The target was a right-handed parallel beta-helix repeat-containing protein from Eubacteriales, possibly a single domain of it, and the binder was a nanobody. The site lay toward the target's C-terminal end, on a short strand and the loops around it. All structures and binding outcomes here were computed predictions, and none was measured by experiment.

Target sequence: FWAENCTFTRWKTGVLGYGDVWVNVIGCRFAENGTGFHFNSSGSYVTHSLFNDNTFVENDTAVLLEEVPSDEPLNFQGCRFTDNGVDIDNRCGQPVEISQAIFE

Starting nanobody: QVQLQESGGGLVQAGGSLRLSCAASGRTSSIFITGWFRQAPGKEREFVAAISWSGTTTNYADSVKGRFTISRDNAKNTVYLQMNSLKPEDTAVYYCAATNRLSSREDFPYWGQGTQVTVSS

Computed backbone of the complex, before any changes:
């Protein structure tokens, strides 16, 4: 799955990364969704996912981590979270790196 | 899920010290924040201190600043509350709490059973 410079607004779930897919989401805006982005993918042929420079505004849950197709923690580099109910819900049992993101 | 177990409570004289421990088990790597709360008889539960997973961010209630220190050991999945210069007003049941949800609201879905701290004059 690959999305770049897209906008997802007023969905129950903006995007669901499901199954055995590689996930790359770069420079996207997720606004007023129930869940902005839902990670539920084991991946198949890649060792990491790119999830950079995204903006999450007024979602009930901005990012839900159920299963993440990456062998390294997501770092949310350049991501911005504003007025969400929950910015990150980590259910995947792996740590995430949040020092490179902005929480407002 | 995450389970929390407090220990280290007891009876201590005013001016003394205690160290509380909160051992976490289960999906502990999903934890963003661990904190301590306390509840005295007849009072509402109040925030005491919190520490981020990285250990770089700590917060304290005004009533304990300078006397209590929160710290953590991720290798042991344990958070500590060092309580110095204890006062009778610190008498309470102390609860450990943790969250896997990063939000601006203090939403702690996981709680321990509590440990009693009694400070005699």
């Amino acid at each position: 799955f690959w999305a770049e410079n897209c906008t997802f607004t007023r969905w129950k779930t903006g995007v669901l990364g499901y199954g055995d897919v590689w996930v790359n989401v770069i420079g996207c805006r997720f606004a007023e969704n129930g869940t902005g982005f839902h990670f539920n993918s084991s991946g198949s042929y890649v060792t990491h996912s790119l999830f950079n420079d995204n903006t999450f505004v007024e979602n009930d849950t901005a990012v839900l981590l159920e299963e993440v197709p990456s062998d390294e923690p997501l770092n949310f580099q350049g991501c911005r979270f504003t007025d969400n109910g929950v910015d990150i819900d980590n259910r995947c049992g792996q740590p995430v790196e949040i020092s490179q993101a902005i929480f407002e | 899920q995450v389970q929390l177990q407090e220990s280290g409570g007891g009876l201590v004289q005013a001016g003394g010290s205690l160290r509380l421990s909160c051992a976490a088990s289960g999906r502990t790597s999903s934890i963003f924040i661990t904190g301590w709360f306390r509840q005295a008889p007849g009072k509402e539960r109040e925030f005491v201190a919190a520490i981020s997973w990285s250990g770089t961010t700590t917060n304290y209630a005004d009533s304990v600043k300078g006397r209590f220190t929160i710290s953590r050991d991720n290798a042991k999945n344990t958070v500590y509350l060092q309580m110095n210069s204890l006062k009778p007003e610190d008498t309470a049941v102390y609860y450990c709490a943790a969250t896997n949800r990063l939000s601006s609201r203090e939403d702690f879905p996981y709680w321990g059973q509590g440990t009693q701290v009694t400070v005699s004059s």

Numbering runs sequentially along each chain and follows no antibody scheme. The nanobody's CDR3 loop initially lay along the target's strand from Asp87 to Asn90, while CDR1 reached the end of that strand and the following loop. Each step tested substitutions in the working design, the best nanobody up to that point, and was judged against it.

## Step 1: Arg27Ile

Arg27, in the nanobody's CDR1, formed a hydrogen bond to the backbone of target Arg91. Its replacement by isoleucine was predicted to be neutral, and the working design was unchanged. Ile27 only grazed target Cys92 and Gly93, which suggested that the lost bond contributed little.

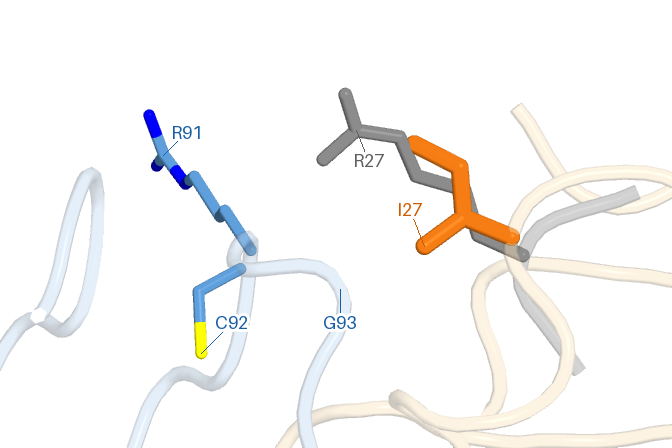
Arg27Ile near target Arg91, Cys92 and Gly93, with the old side chain in gray, the new one in orange and target residues in blue. In every panel, a dashed line is a polar contact in that particular model; the text goes by what most predictions agree on, which may be fewer bonds.

## Step 2: Arg101Tyr/Leu102Phe

In CDR3, Arg101 rested against target Val86. Leu102 made backbone-to-backbone hydrogen bonds with target Asp87 and Ile88, and its side chain met target Ile88, Ile98 and Phe103. With aromatic residues at both positions, predicted affinity fell. The variant could not be placed reliably on the target; either ring may have been too bulky.

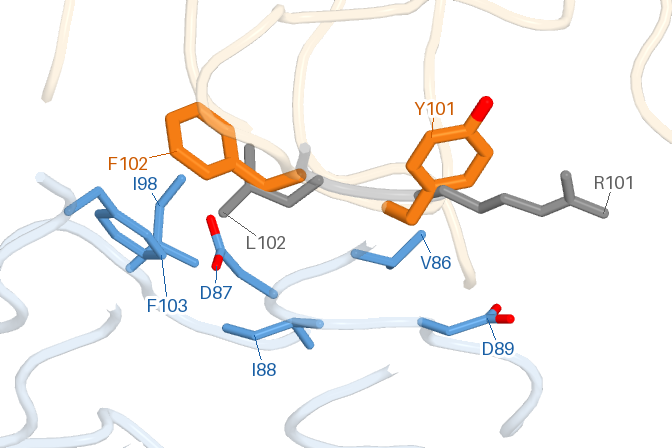
Arg101Tyr/Leu102Phe beside target Val86, Ile88, Asp89, Ile98 and Phe103.

## Step 3: Ser29Asn/Leu102Asn

Ser29, in CDR1, hydrogen-bonded to the backbone of target Gly93 and touched target Gln94, while Leu102 occupied its hydrophobic patch. Asparagine at both positions was predicted to be deleterious, and no dependable binding geometry emerged. A polar amide would plausibly suit that patch poorly, although the paired substitutions could not be separated.

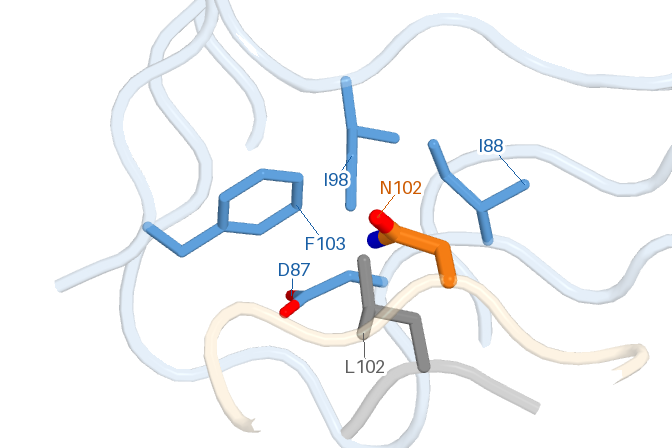
Leu102Asn beside target Asp87, Ile88, Ile98 and Phe103.

## Step 4: Ser29Gly/Ser103Gln

Ser29 lost its side chain, and Ser103, a CDR3 residue touching target Val86, gained a longer one. Predicted affinity rose, and this variant became the working design.

Gly29 only brushed target Asn90, Gly93, Gln94 and Pro95, but its neighbors gained contacts: Ser30 hydrogen-bonded to the backbone of target Asn90 and Gly93, and Arg27 lay against target Gly93. Gln103 kept the contact with target Val86. Glycine may have let CDR1 settle closer, though either substitution could have supplied the gain.

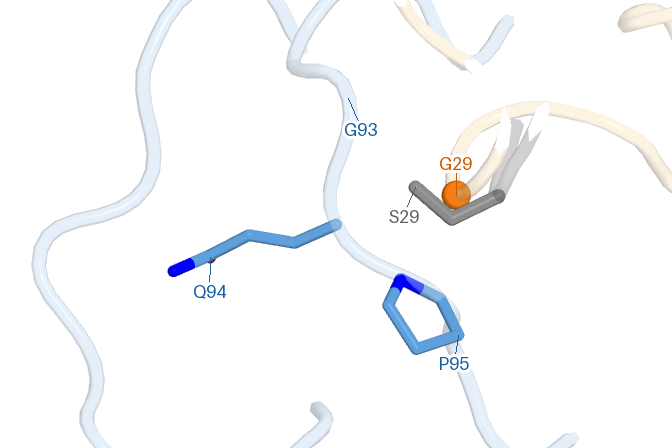
Ser29Gly beside target Gly93, Gln94 and Pro95.

## Step 5: Phe32Gly

The ring of Phe32, in CDR1, lay against target Ile88, Asn90 and Val96. When it was removed, predicted affinity fell sharply and the model of the complex became unreliable. Glycine probably left this largely hydrophobic surface uncovered.

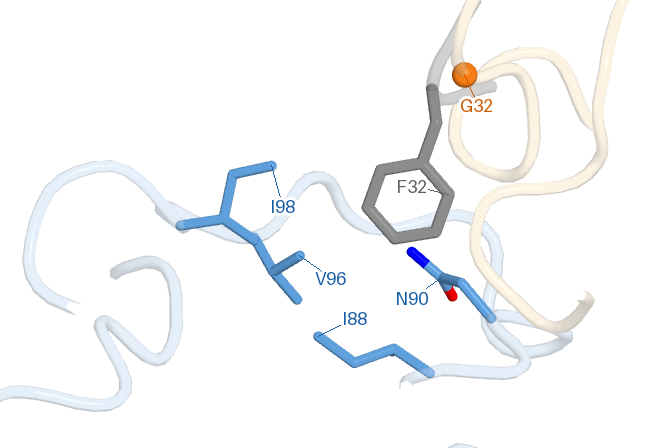
Phe32Gly, overlaid on the working design's pose, with target Ile88, Asn90, Val96 and Ile98.

## Step 6: Phe32Tyr

Tyrosine kept the ring that met target Ile88, Asn90 and Val96 and added a hydroxyl. This substitution was predicted to be strongly deleterious, again without a trustworthy pose. The hydroxyl may have lacked room or a hydrogen-bonding partner. Together, the variants at position 32 suggested a need for a ring with a nonpolar tip.

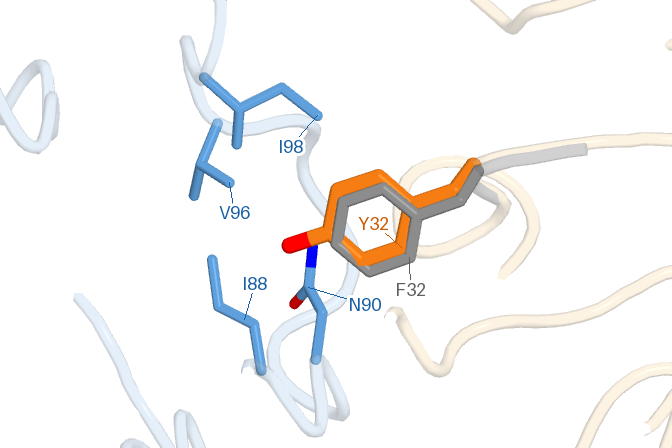
Phe32Tyr among target Ile88, Asn90, Val96 and Ile98.

## Step 7: Ser30Leu/Gln103Tyr

Ser30 touched target Asn90 and hydrogen-bonded to the backbone of that residue and of target Gly93; Gln103 lay against target Val86. With larger residues at both positions, predicted affinity fell steeply. No convincing placement was found. Leucine cannot reproduce serine's side-chain hydrogen bonds, a plausible cost, but the tyrosine may also have contributed.

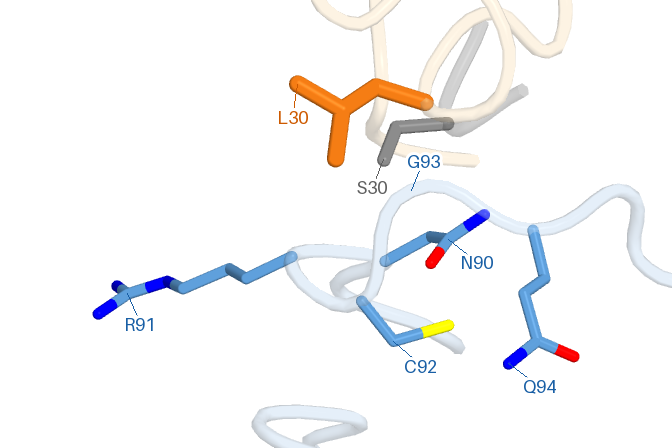
Ser30Leu beside the target segment from Asn90 to Gln94.

## Step 8: Trp53Ser

Trp53, in CDR2, had no persistent contact with the target. Exchanging it for serine was predicted to be beneficial, and the substitution entered the working design.

Ser53 made no lasting contact either. However, the nanobody's Arg101 traded a packing contact with target Asp89 for a salt bridge to it, while coming near the like charge of target Arg91. Any benefit was presumably indirect, perhaps through a shift in the binding loops.

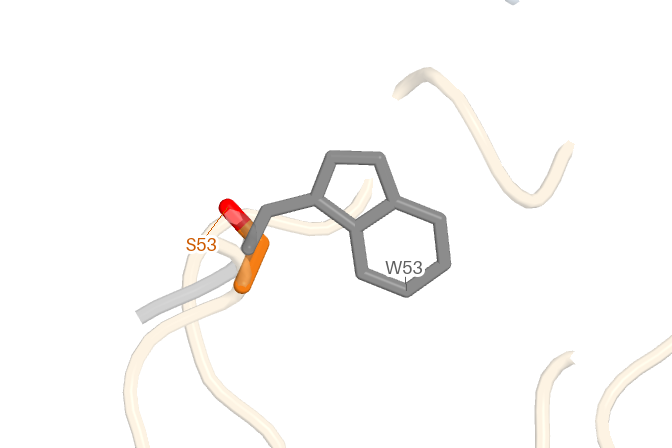
Trp53Ser, with no target residue close enough to be drawn.

## Step 9: Gly29Ala/Arg101Gly

Gly29, which skimmed the target's loop, gained a methyl group, while Arg101 gave up the side chain that paired with target Asp89. The combination was predicted to be highly deleterious, and its pose was uncertain. Crowding at position 29, or lost contact and added flexibility at 101, could each have been responsible.

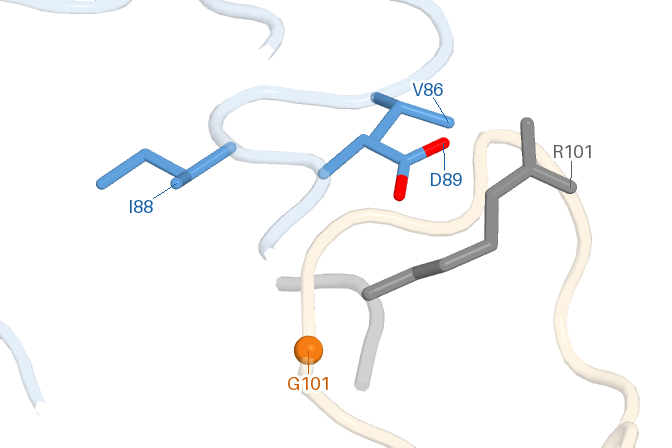
Arg101Gly, overlaid on the working design's pose, with target Val86, Ile88 and Asp89.

## Step 10: Asn100Val

Asn100, in CDR3, hydrogen-bonded to target Asp89 and to the backbone of target Asn90, including a link between the two main chains. Valine caused a large fall in predicted affinity and left no reliable pose. Its branched, nonpolar side chain cannot form hydrogen bonds, so the amide probably helped hold CDR3 against the strand.

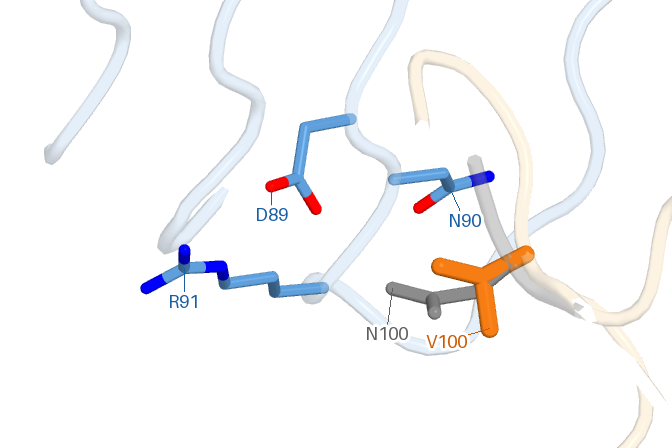
Asn100Val, overlaid on the working design's pose, with target Asp89, Asn90 and Arg91.

## Step 11: Arg101Leu/Glu106Pro

Arg101 formed its salt bridge with target Asp89, close to the positive target Arg91. Glu106, also in CDR3, had no stable target contact. With leucine and proline in their places, predicted affinity rose markedly, and both were carried into the working design.

Leu101 lay against target Val86 and Asp89, and Gln103 gained a hydrogen bond to the backbone of target Gly85. Pro106 made no steady contact. Leucine may have offered nonpolar packing without charge repulsion, and proline may have stiffened the loop, but neither was tested alone.

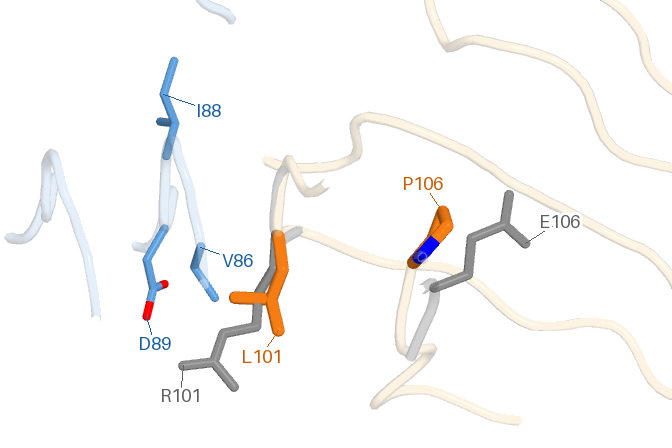
Arg101Leu/Glu106Pro, with target Val86, Ile88 and Asp89.

## Step 12: Gly29Asn

Gly29 made only glancing contact with target Asn90, Gly93, Gln94 and Pro95. With asparagine there, predicted affinity fell. Asn29 hydrogen-bonded to the backbone of target Gly93 and touched target Gln94 and Pro95, but the nanobody's Ser30 lost its hydrogen bonds to target Asn90 and Gly93. The new contacts apparently came at the expense of more useful ones next door.

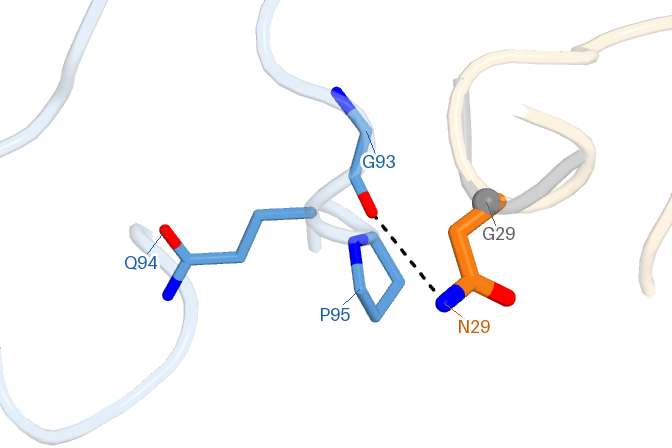
Gly29Asn beside target Gly93, Gln94 and Pro95.

## Step 13: Phe108Tyr

Phe108, in CDR3, had no consistent contact with the target. Adding a hydroxyl was predicted to be deleterious. Tyr108 also lacked steady contact, so the interface offered no explanation.

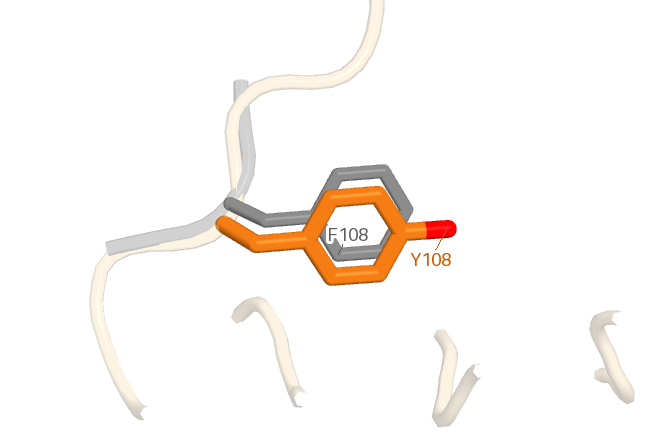
Phe108Tyr, with no target residue near enough to be shown.

## Step 14: Gly29Arg/Ser30Met

Gly29 skimmed the target's loop, and Ser30 hydrogen-bonded to target Asn90 and Gly93. Long side chains at both positions made predicted affinity fall substantially. Arg29 touched target Pro95 and Met30 touched target Asn90, but the serine's hydrogen bonds were gone. The added bulk seemed a poor substitute for a close polar fit.

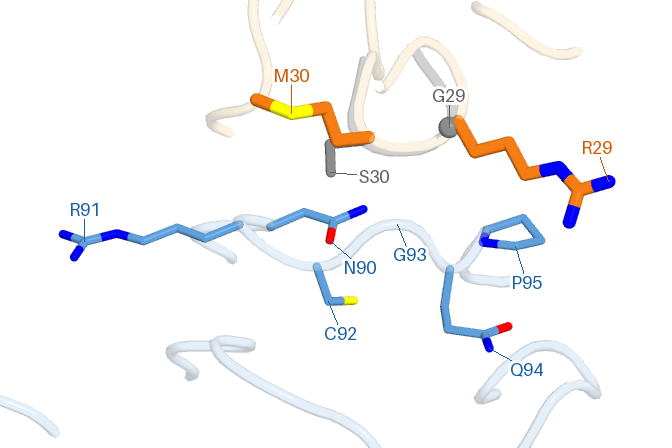
Gly29Arg/Ser30Met along the target segment from Asn90 to Pro95.

## Step 15: Gln103Asn

Gln103 lay against target Val86 and hydrogen-bonded to the backbone of target Gly85. Shortening it by one methylene was predicted to be deleterious. Asn103 made only faint contact with target Gly85, Val86 and Asp87, and the hydrogen bond disappeared. The amide probably needed glutamine's reach.

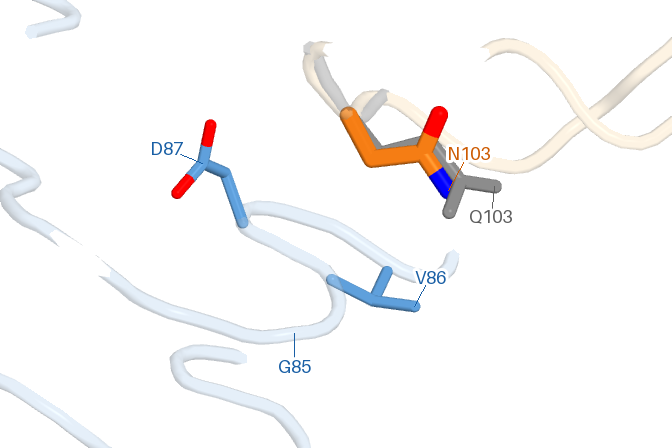
Gln103Asn beside target Gly85, Val86 and Asp87.

## Step 16: Gly29Val/Ser30Phe

Hydrophobic residues replaced the lightly touching Gly29 and Ser30, the partner of target Asn90 and Gly93. Predicted affinity fell by a wide margin. Val29 met target Arg91, and Phe30 spread over target Asn90, Gly93, Gln94 and Pro95. However, the serine's hydrogen bonds vanished, and the nanobody's Arg27 lost its contacts with target Arg91 and Gly93, suggesting that CDR1 had been displaced.

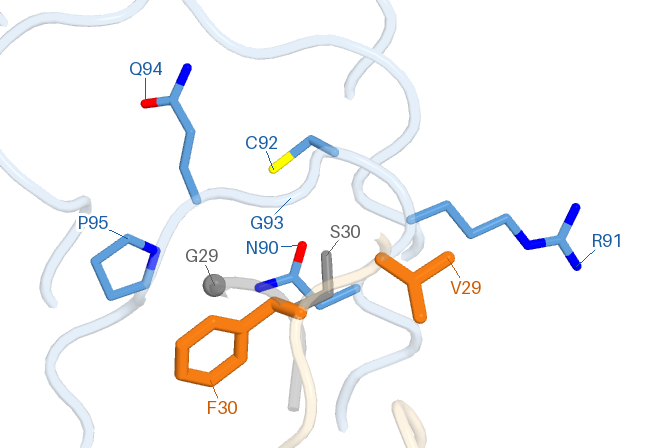
Gly29Val/Ser30Phe along the target segment from Asn90 to Pro95.

## Step 17: Asn100Arg/Leu102Val

Both original residues bonded to the target's strand: Asn100 at Asp89 and Asn90, and Leu102 at Asp87 and Ile88. The pair of substitutions was predicted to be severely deleterious, and no credible pose was obtained. Arginine may have been too long to replace the amide, and valine too short to reach target Ile98 and Phe103; their separate effects remained unknown.

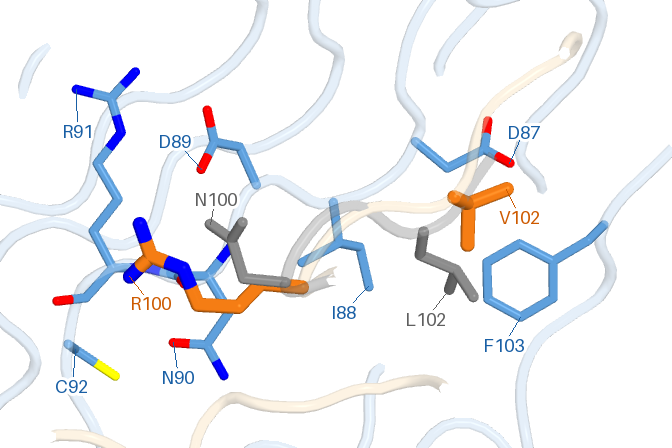
Asn100Arg/Leu102Val, overlaid on the working design's pose, with target Asp87 to Cys92 and Phe103.

## Step 18: Gly29Ile

Isoleucine alone replaced Gly29, which passed lightly over target Gly93, Gln94 and Pro95. Predicted affinity fell sharply, and the nanobody's position became uncertain. As with asparagine, a larger residue here probably disturbed the close approach of CDR1.

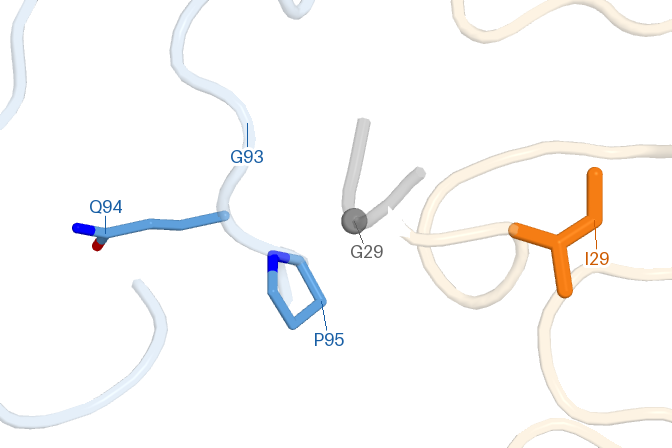
Gly29Ile, overlaid on the working design's pose, with target Gly93, Gln94 and Pro95.

## Step 19: Gly29Phe/Phe32Gly

A ring was added at Gly29, beside the target's loop, and removed at Phe32, where it had met target Ile88, Asn90 and Val96. The exchange was predicted to be strongly deleterious and gave no dependable pose. Phe32Gly alone had been very costly in an earlier working design, and a ring at 29 evidently did not compensate.

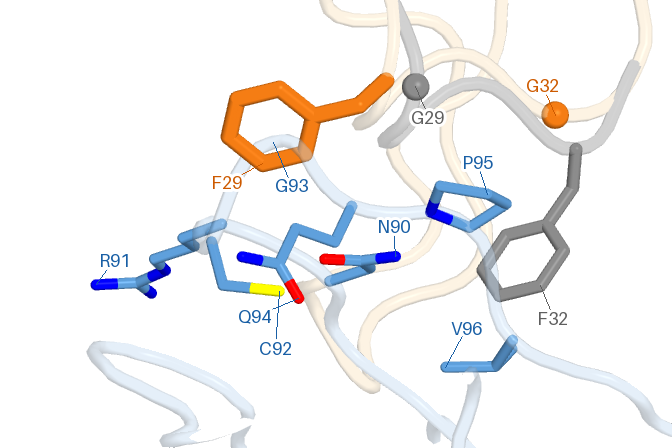
Gly29Phe/Phe32Gly, overlaid on the working design's pose, with target Asn90 to Val96.

## The final design and the target's preferences

The best design was the one from step 11, carrying Ser29Gly/Trp53Ser/Arg101Leu/Ser103Gln/Glu106Pro. Its predicted affinity was far above that of the starting nanobody, and its interface was modelled with moderate confidence.

Final nanobody: QVQLQESGGGLVQAGGSLRLSCAASGRTGSIFITGWFRQAPGKEREFVAAISSSGTTTNYADSVKGRFTISRDNAKNTVYLQMNSLKPEDTAVYYCAATNLLQSRPDFPYWGQGTQVTVSS

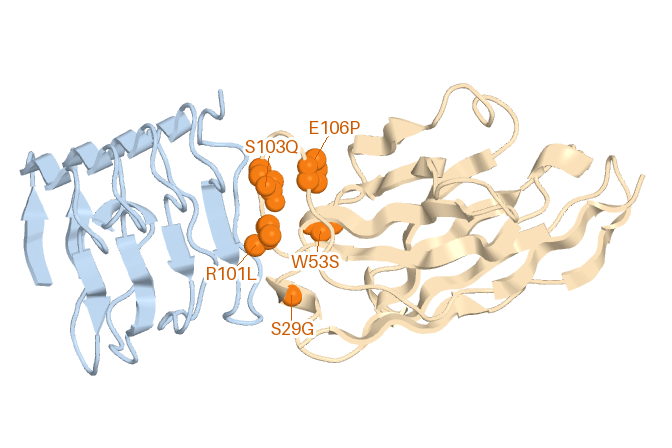
The whole final complex, with the target in pale blue, the binder in pale orange and side chains that differ from the start as orange spheres.

The predictions favored a CDR3 that paired its backbone with the target's strand. They preferred asparagine at binder position 100, bonding to target Asp89 and Asn90, and leucine at 102, against target Ile88, Ile98 and Phe103, although 102 was only varied alongside other positions. At 103, glutamine reached the backbone of target Gly85 where asparagine did not. Leucine at 101, over target Val86 and Asp89, was favored in combination with proline at 106.

In CDR1, the predictions favored phenylalanine at 32 against target Ile88 and Val96, and glycine at 29 beside a hydrogen-bonding serine at 30. Position 27 tolerated isoleucine. Away from the interface, serine was preferred to tryptophan at 53, and phenylalanine to tyrosine at 108. The changes to avoid, by these predictions, were added bulk at 29 and 30, removal or hydroxylation of the ring at 32, and loss of the side-chain hydrogen bonds at 100 and 103.